Reading a Nanobody Interface on a CheW-like Domain, One Mutation at a Time

The target was a CheW-like domain-containing protein from the bacterium Oscillibacter. Proteins of the CheW family are best known as adaptors in bacterial chemotaxis signalling. The binder was a nanobody, a single antibody domain that usually meets its target through three loops, CDR1, CDR2 and CDR3. Every structure and every outcome described here was computed, not measured, so real experiments might tell a different story.

Target sequence: MNMIDDGTSARAGLEEEVEQYLVFRCDALRIGVRVDCVVEALINQVVTPLPMLPDYVCGIINLRGEVVPVVSIRLRLGKPSADEQSIIVLNVNGTQLGILVDRVDQMVKLPRSSILPMPATNSQKLMCGMSSLPDGGTMLELDSAVLLEH

Starting nanobody: QVQLVESGGGLVQAGGSLRLSCTASGRLFDLLDIAWFRQAPGKERDRVSAIGGLGGDTWYHDSVKGRFTISRDNAKNTVYLQMNSLKPEDTAVYYCAASWYDGSPSWDDYDYWGQGTQVTVSS

Computed backbone of the complex, before any changes:
């Protein structure tokens, strides 16, 4: 039924504000990050390792003259690496950060109201929400601000 | 929101070449799947070539394989169609189309379309 939209109030942004997410995979997990935070997505980039950093910090890449650190989402979640080939470059509060992921799946639009909090017993701290995807699967929402924290 | 603008069309003699350009507005061009379609008078719009986002593959209709080459320059937000060895049957309005990356793109479903550019190949 399209009732709400015909009208007038349908544009009321009402509410339904819609957030757009870039969905990627980490092993069996489908994880989304808000597109507002995404700078670009890259494949087959050479990451330059740096010494003396945590294992989940893969190193750096050169993005149009800017040095961008790259972290592995698999390693950050305690999973073994698997020759990941995709990097999503994020802007986190003015700082660029790359995340190494298994692959990029798709973009989706989700109502902001459909994003639910993680359960209180959630031991994983990297995700801050969850939602159903249009195909029936579950997306976890990445909290990009904590990627370099322990 | 993506806006697409084509350019590079024109009149050319059979056997000649043209290069079409499609420039997209907005962010995240690297995540767009982009295709060229063409429509001759009285005919349906046909897919000519396509190029996937994120280093994805290219695709060509059999009638243009070996003559047309699609490429993209993500720094300029632009996809090119190099058309060589043109024939009168290549005469058509050429359209650029795009959709967001989908992992398994359907080369048939595109959400954004340009206004088209005319290519005329005289014999």
């Amino acid at each position: 039924m399209n009732m709400i939209d015909d009208g007038t109030s349908a544009r009321a942004g009402l509410e339904e504000e819609v957030e757009q997410y870039l969905v990627f995979r980490c092993d069996a997990l489908r994880i989304g990050v808000r597109v507002d935070c995404v700078v670009e997505a890259l494949i087959n980039q050479v990451v330059t390792p740096l010494p003396m950093l945590p294992d989940y910090v893969c190193g750096i890449i050169n993005l149009r003259g800017e040095v961008v650190p790259v972290v592995s989402i698999r390693l950050r979640l305690g999973k073994p690496s698997a020759d990941e080939q995709s990097i999503i470059v994020l802007n986190v509060n003015g700082t660029q950060l790359g995340i190494l992921v298994d692959r990029v799946d798709q973009m989706v639009k989700l109502p902001r109201s459909s994003i639910l909090p993680m359960p209180a017993t959630n031991s994983q701290k990297l995700m801050c929400g969850m939602s159903s995807l249009p195909d029936g699967g579950t997306m976890l929402e990445l909290d990009s601000a904590v990627l370099l924290e322990h | 929101q993506v806006q697409l603008v084509e350019s590079g069309g024109g009149l050319v003699q059979a056997g000649g070449s043209l290069r079409l350009s499609c420039t997209a507005s907005g962010r995240l061009f690297d995540l767009l799947d982009i295709a060229w379609f063409r429509q001759a008078p009285g005919k349906e719009r046909d897919r000519v070539s396509a190029i996937g986002g994120l280093g994805g593959d290219t695709w060509y209709h059999d009638s243009v394989k070996g003559r047309f080459t699609i490429s993209r320059d993500n720094a300029k937000n632009t996809v090119y169609l190099q058309m060589n060895s043109l024939k009168p049957e290549d005469t058509a309005v050429y359209y650029c189309a795009a959709s967001w990356y989908d992992g398994s793109p359907s080369w048939d479903d595109y959400d954004y379309w340009g206004q088209g550019t005319q290519v005329t190949v005289s014999s």

Residues are numbered straight along each chain as shown, not by an antibody numbering scheme. In this count, CDR1 lies around residues 27 to 33, CDR2 around 52 to 57, and CDR3 around 99 to 112. The starting design had a complete set of loops, but the model could not place it on the target with any confidence. There was therefore no reliable list of contacts to begin from. Each design below was compared with the incumbent, meaning the best design up to that point, and the starting design was the first to hold that place.

The first design carried the mutation Y101H, in CDR3 of the binder. It came out behind the incumbent in the prediction, so the starting design kept its place. Tyrosine is a large aromatic residue with a hydroxyl group, while histidine is smaller and more polar. Neither version was placed reliably at this position, however, so the contacts could not explain the drop.

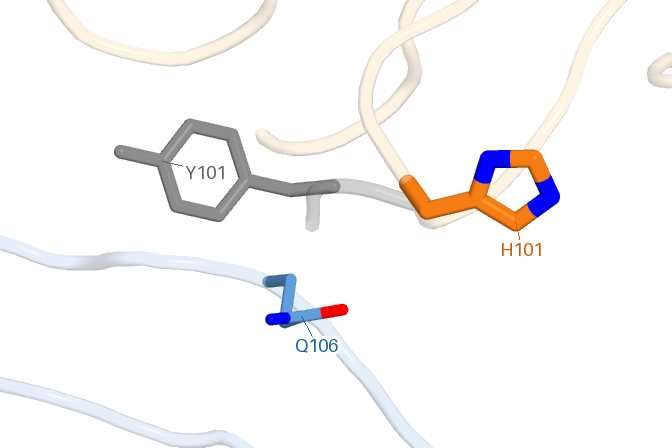
Close-up of Y101H, with the old side chain in gray, the new one in orange and the target's Q106 in blue; the old binder is laid onto the new pose. Each close-up shows one of several predicted models, with close polar atoms joined by dashes; the text counts only contacts that most of the models share.

The next design changed CDR2 with the mutation G55E. This one was expected to help, and it became the new incumbent. G55 had no dependable placement, and as a glycine it had no side chain to offer. In the new model, E55 rested against the target's I43. Glutamate is charged at its tip, but the stem of its side chain is made of carbon and can lie against a greasy residue. A likely reason for the gain is simply that position 55 now had a side chain able to reach the target.

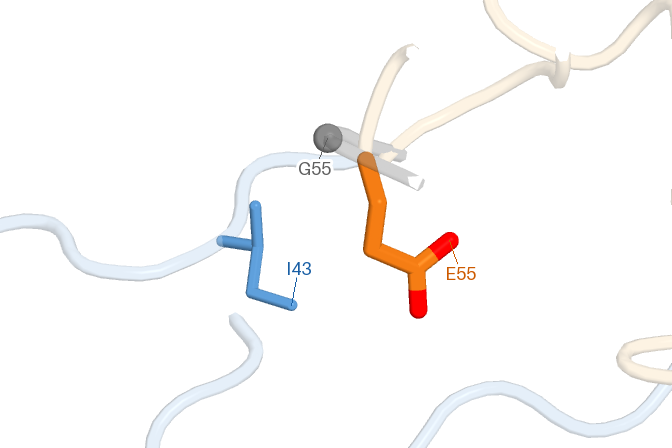
Close-up of G55E beside the target's I43.

With E55 in place, the mutation D30F was made in CDR1. The prediction put this design far behind, and the incumbent stayed. In the incumbent, the binder's D30 lay against the target's E40, and its side chain made a hydrogen bond to the backbone of the target's A41. With F30 the model no longer gave a trustworthy placement, so the new contacts are unknown. Phenylalanine is bulky and nonpolar, and one may infer that such a side chain suited this spot poorly.

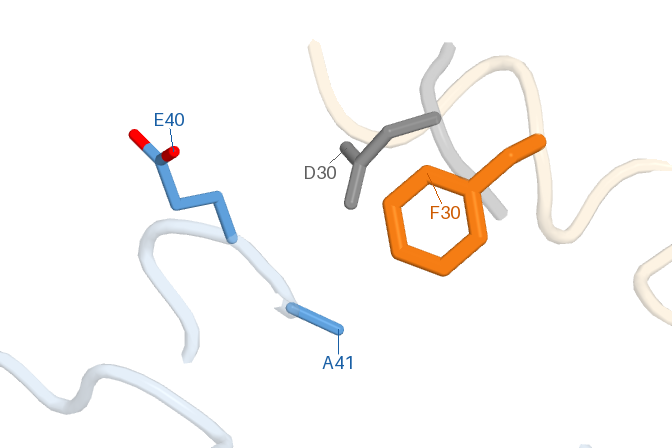
Close-up of D30F near the target's E40 and A41.

The mutation Y112F, near the end of CDR3, removed a single hydroxyl group. The prediction hardly moved, and the incumbent was kept. Neither Y112 nor F112 held a lasting contact with the target. That fits the flat result, since a residue away from the interface has little direct say in binding.

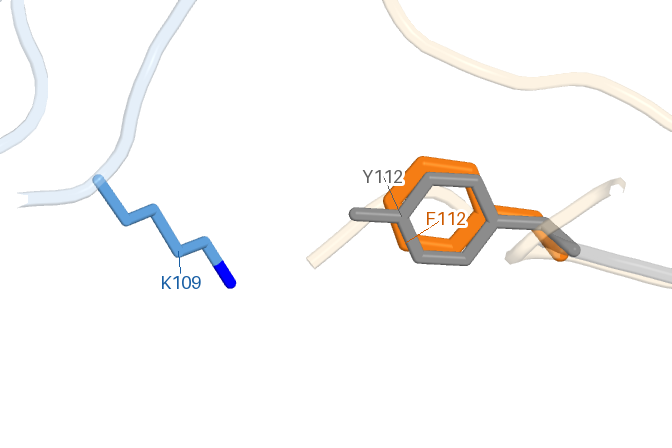
Close-up of Y112F, with the target's K109 drawn.

Another CDR1 design carried L28I, which swapped one greasy residue for another of the same size. It was expected to hurt badly, and the incumbent remained in place. L28 had rested on the target's V38, whereas the model could not settle I28 into a reliable position. Leucine and isoleucine have the same atoms but branch at different points, so the inference is that shape mattered here, and not greasiness alone.

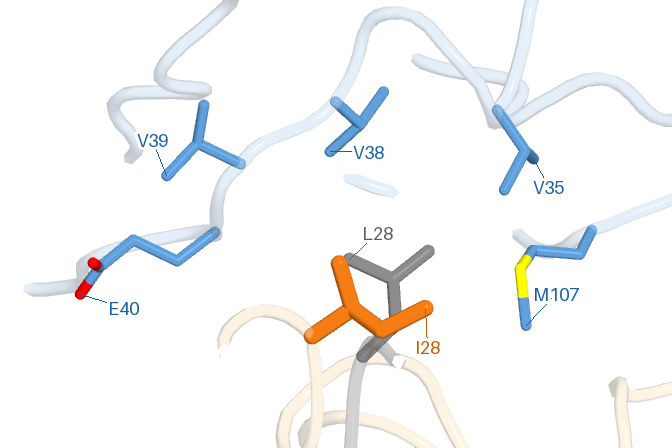
Close-up of L28I, with the target's V35, V38, V39, E40 and M107 drawn.

The following design placed a large residue in CDR3 through G103Y. It came out far ahead in the prediction and became the new incumbent. The binder's G103 had only grazed the target's D105. Y103 lay against both R103 and D105 of the target, and its backbone formed a hydrogen bond with the backbone of D105. Glycine has no side chain, while tyrosine brings a broad aromatic one, so the added contact surface probably accounts for at least part of the gain.

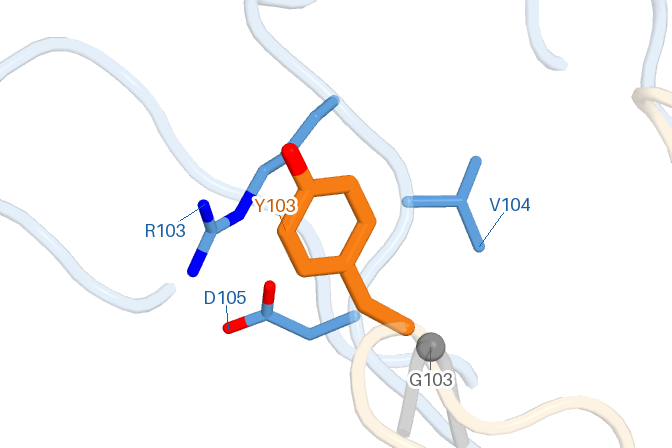
Close-up of G103Y, with the target's R103, V104 and D105 drawn.

Three mutations then arrived together: D30I in CDR1, L54I in CDR2 and Y103R in CDR3. The combination fell far behind in the prediction, and the incumbent stood. The side chain of D30 had made a hydrogen bond to the backbone of the target's A41, while I30 only brushed that residue. L54 had touched A41, I43 and V104 of the target, and I54 kept the last two but not A41. The binder's R103 kept the contacts of Y103, including the backbone hydrogen bond to D105, but it now sat close to the target's own R103. Two positive charges repel, which may have contributed. The binder's L31, itself unchanged, also lost its contacts with A41 and M107. Because the three mutations came as a set, the damage cannot be assigned to any one of them.

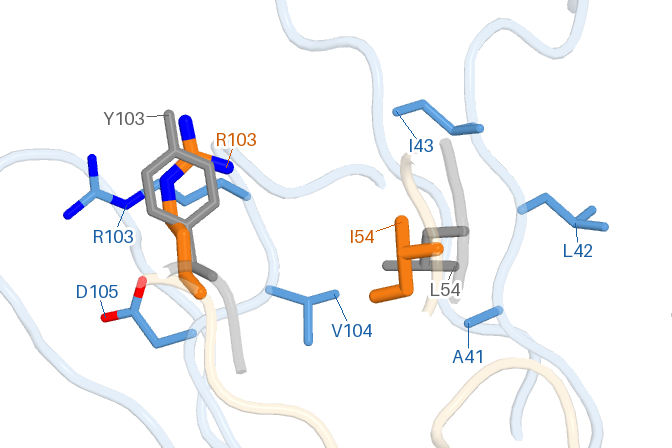
Close-up of L54I and Y103R, from the design that also carried D30I, with the target's A41, L42, I43, R103, V104 and D105 drawn.

The mutation S99A, at the start of CDR3, traded a small polar side chain for a small nonpolar one. It made next to no difference in the prediction, so the incumbent was retained. Neither residue kept a steady hold on the target, which is in line with the unchanged result.

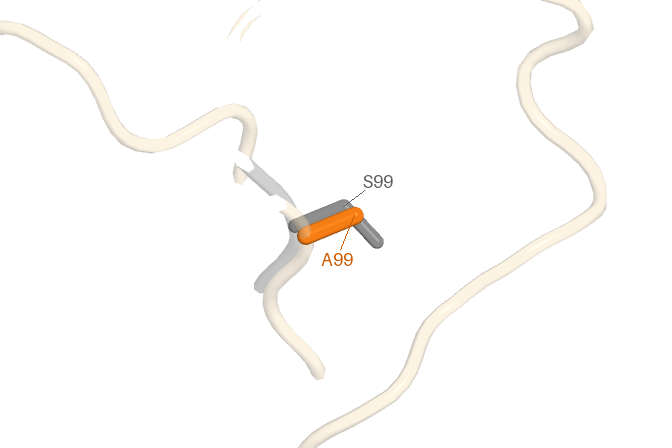
Close-up of S99A, where no target residue lies near enough to be drawn.

In CDR1, the mutation R27K kept the positive charge but changed the group that carries it. The design was expected to hurt binding, and the incumbent held. The side chain of R27 had made hydrogen bonds to the backbone of the target's V35 and V38, whereas K27 found no lasting contact. Arginine's broad head can form several hydrogen bonds at once, which lysine's single amine does less readily. Charge alone, it seems, was not enough.

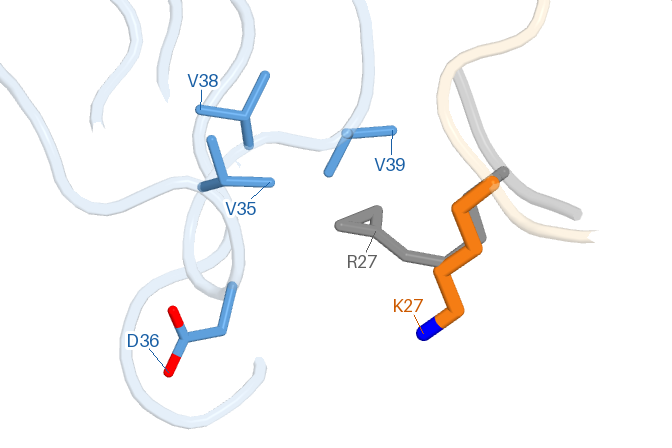
Close-up of R27K, with the target's V35, D36, V38 and V39 drawn.

A second triple design combined R27V in CDR1 with Y101F and Y103Q in CDR3. It landed far behind in the prediction, leaving the incumbent unchanged. Before the change, R27 made its hydrogen bonds to the backbone of V35 and V38, Y101 rested on V104, and Y103 covered R103 and D105 with its backbone bonded to D105. Afterwards, none of the three positions could be placed reliably. Valine's side chain cannot form hydrogen bonds, so the loss of those made by R27 is one plausible factor, but the design does not show how much each mutation contributed.

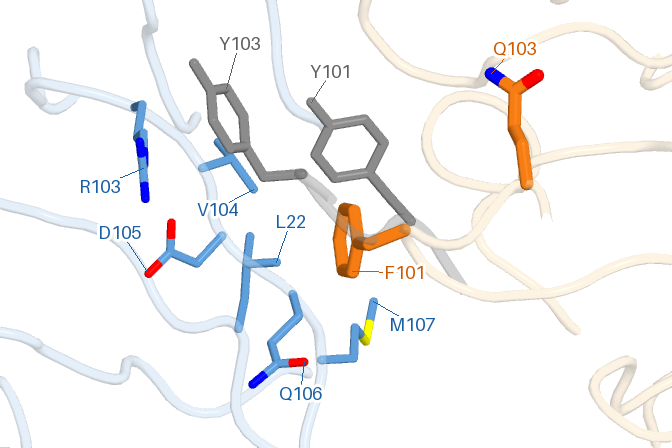
Close-up of Y101F and Y103Q, from the design that also carried R27V, laid onto the earlier design's pose, with the target's L22, R103, V104, D105, Q106 and M107 drawn.

The next set spread its mutations over all three loops: D30S in CDR1, G52R in CDR2 and Y110L in CDR3. Together they came out ahead in the prediction, and this design became the incumbent. The contacts do not explain why. D30 had made a side-chain hydrogen bond to the backbone of the target's A41, and S30 only skimmed E40 and A41. Positions 52 and 110 had no stable contact either before or after. The gain therefore belongs to the set as a whole, and no single mutation can claim it. What the result does show is that the hydrogen bond from D30 was not indispensable, at least in this company.

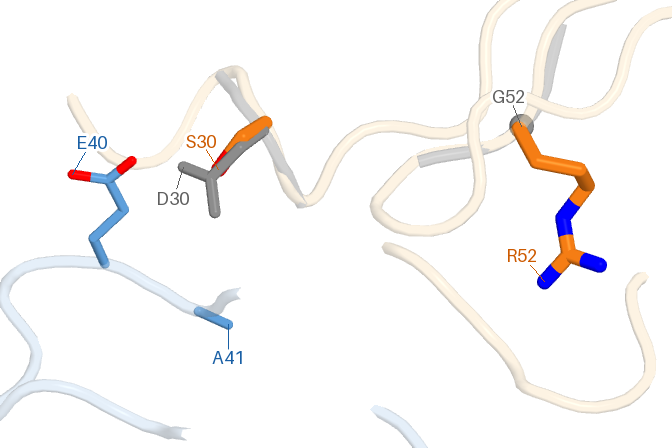
Close-up of D30S and G52R, from the design that also carried Y110L, with the target's E40 and A41 drawn.

Y101F was then made by itself, on a binder that now carried S30, R52 and L110. It came out behind in the prediction, and the incumbent was kept. Y101 and F101 both rested on the target's V104, so the listed contact survived. The two side chains differ only in tyrosine's hydroxyl group, which suggests that this group was worth something here, though the contacts do not show how.

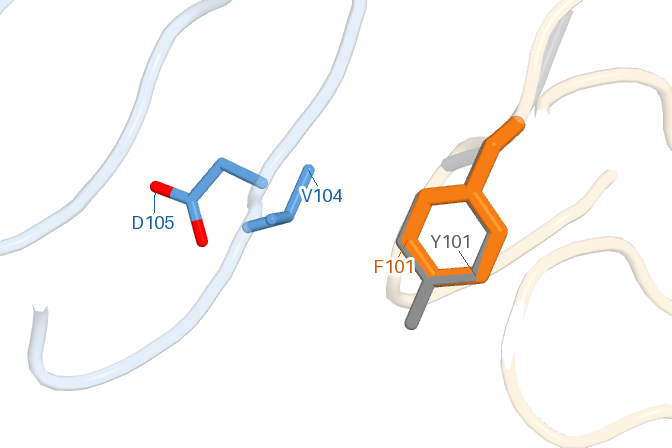
Close-up of Y101F, with the target's V104 and D105 drawn.

The mutation E55N returned to CDR2, replacing a charged side chain with a shorter, neutral one. The prediction scarcely changed, and the incumbent kept E55. E55 had rested against the target's I43, while N55 made only a light touch there. Since the result held without the negative charge, that charge was probably not what made E55 useful.

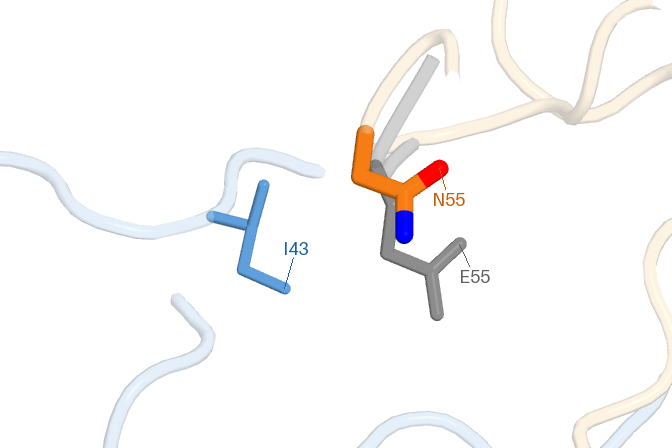
Close-up of E55N beside the target's I43.

In the middle of CDR1, L31Y exchanged a greasy side chain for a larger aromatic one. The design was expected to hurt severely, so the incumbent remained. L31 had nestled among L22, A41 and M107 of the target, whereas Y31 had no placement that could be trusted. Tyrosine is bulkier than leucine and carries a polar hydroxyl group, so it may not have fitted the space that leucine filled.

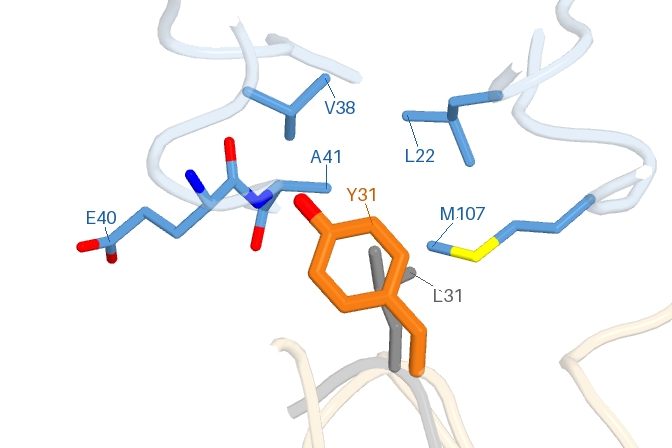
Close-up of L31Y, with the target's L22, V38, E40, A41 and M107 drawn.

The same position was also tested with L31Q, which is close to leucine in size but polar. This design too fell behind in the prediction, though by less than L31Y, and the incumbent was unchanged. The side chain of Q31 made a hydrogen bond to the backbone of A41 and stayed in contact with that residue, but the contacts with L22 and M107 were gone. A polar side chain is a poor match for greasy neighbors, and the new hydrogen bond apparently did not make up for what was lost.

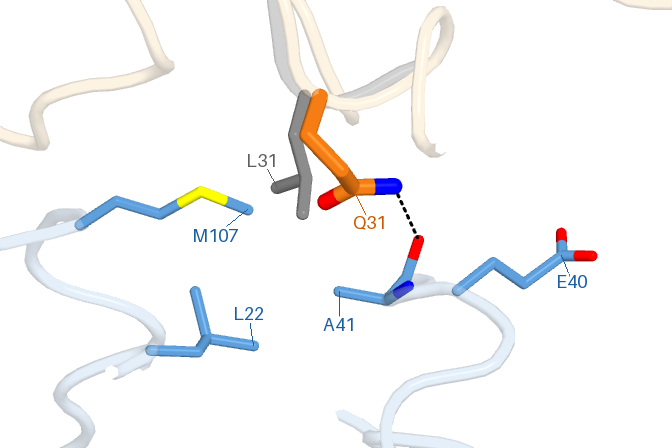
Close-up of L31Q, with the target's L22, E40, A41 and M107 drawn.

The best design overall was therefore the one that joined G55E and G103Y with the set D30S, G52R and Y110L. It was predicted to be far better than the starting design and, unlike that design, it was placed on the target with confidence.

Final nanobody: QVQLVESGGGLVQAGGSLRLSCTASGRLFSLLDIAWFRQAPGKERDRVSAIRGLEGDTWYHDSVKGRFTISRDNAKNTVYLQMNSLKPEDTAVYYCAASWYDYSPSWDDLDYWGQGTQVTVSS

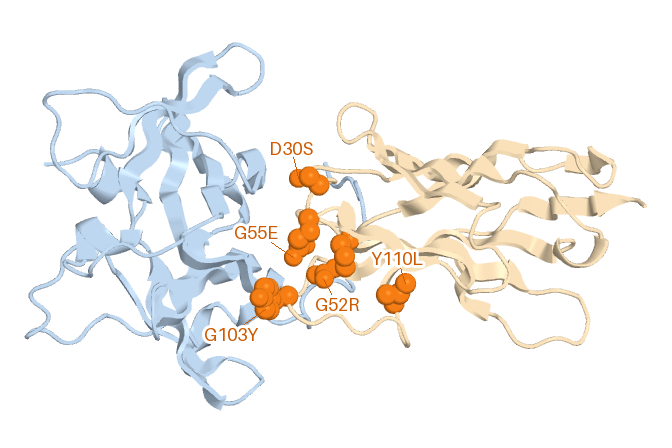
The whole final complex, with the target in pale blue, the binder in pale orange, and the side chains that differ from the starting design as orange spheres.

What does this target want from a binder? Its site is largely greasy, with L22, V38, A41, I43, V104 and M107 all in play, and it also offers backbone groups for hydrogen bonding. In CDR1, the predictions favor leucine at 31, where both a larger aromatic residue and a polar one fell behind, and leucine at 28, where even isoleucine did. They favor arginine at 27 for its hydrogen bonds to the backbone of V35 and V38, which lysine did not replace. At 30, a bulky phenylalanine is best avoided. Serine was acceptable there as part of a successful set, but its own effect is unknown.

In CDR2, position 55 favors a side chain over bare glycine, and glutamate and asparagine were predicted to do about equally well. L54 touches A41 and V104, but it was changed only alongside other mutations, so its need for leucine remains unproven. In CDR3, tyrosine is favored at 103, beside R103 and D105. Arginine and glutamine there appeared only in sets that did badly, so the case against them is suggestive, though a positive charge next to the target's R103 looks unwise. Tyrosine is also favored at 101, against V104, over both histidine and phenylalanine. W100 rests on M107 in the final model but was never varied. Positions 99 and 112, which stay clear of the target, tolerated small changes and seem to offer little to gain.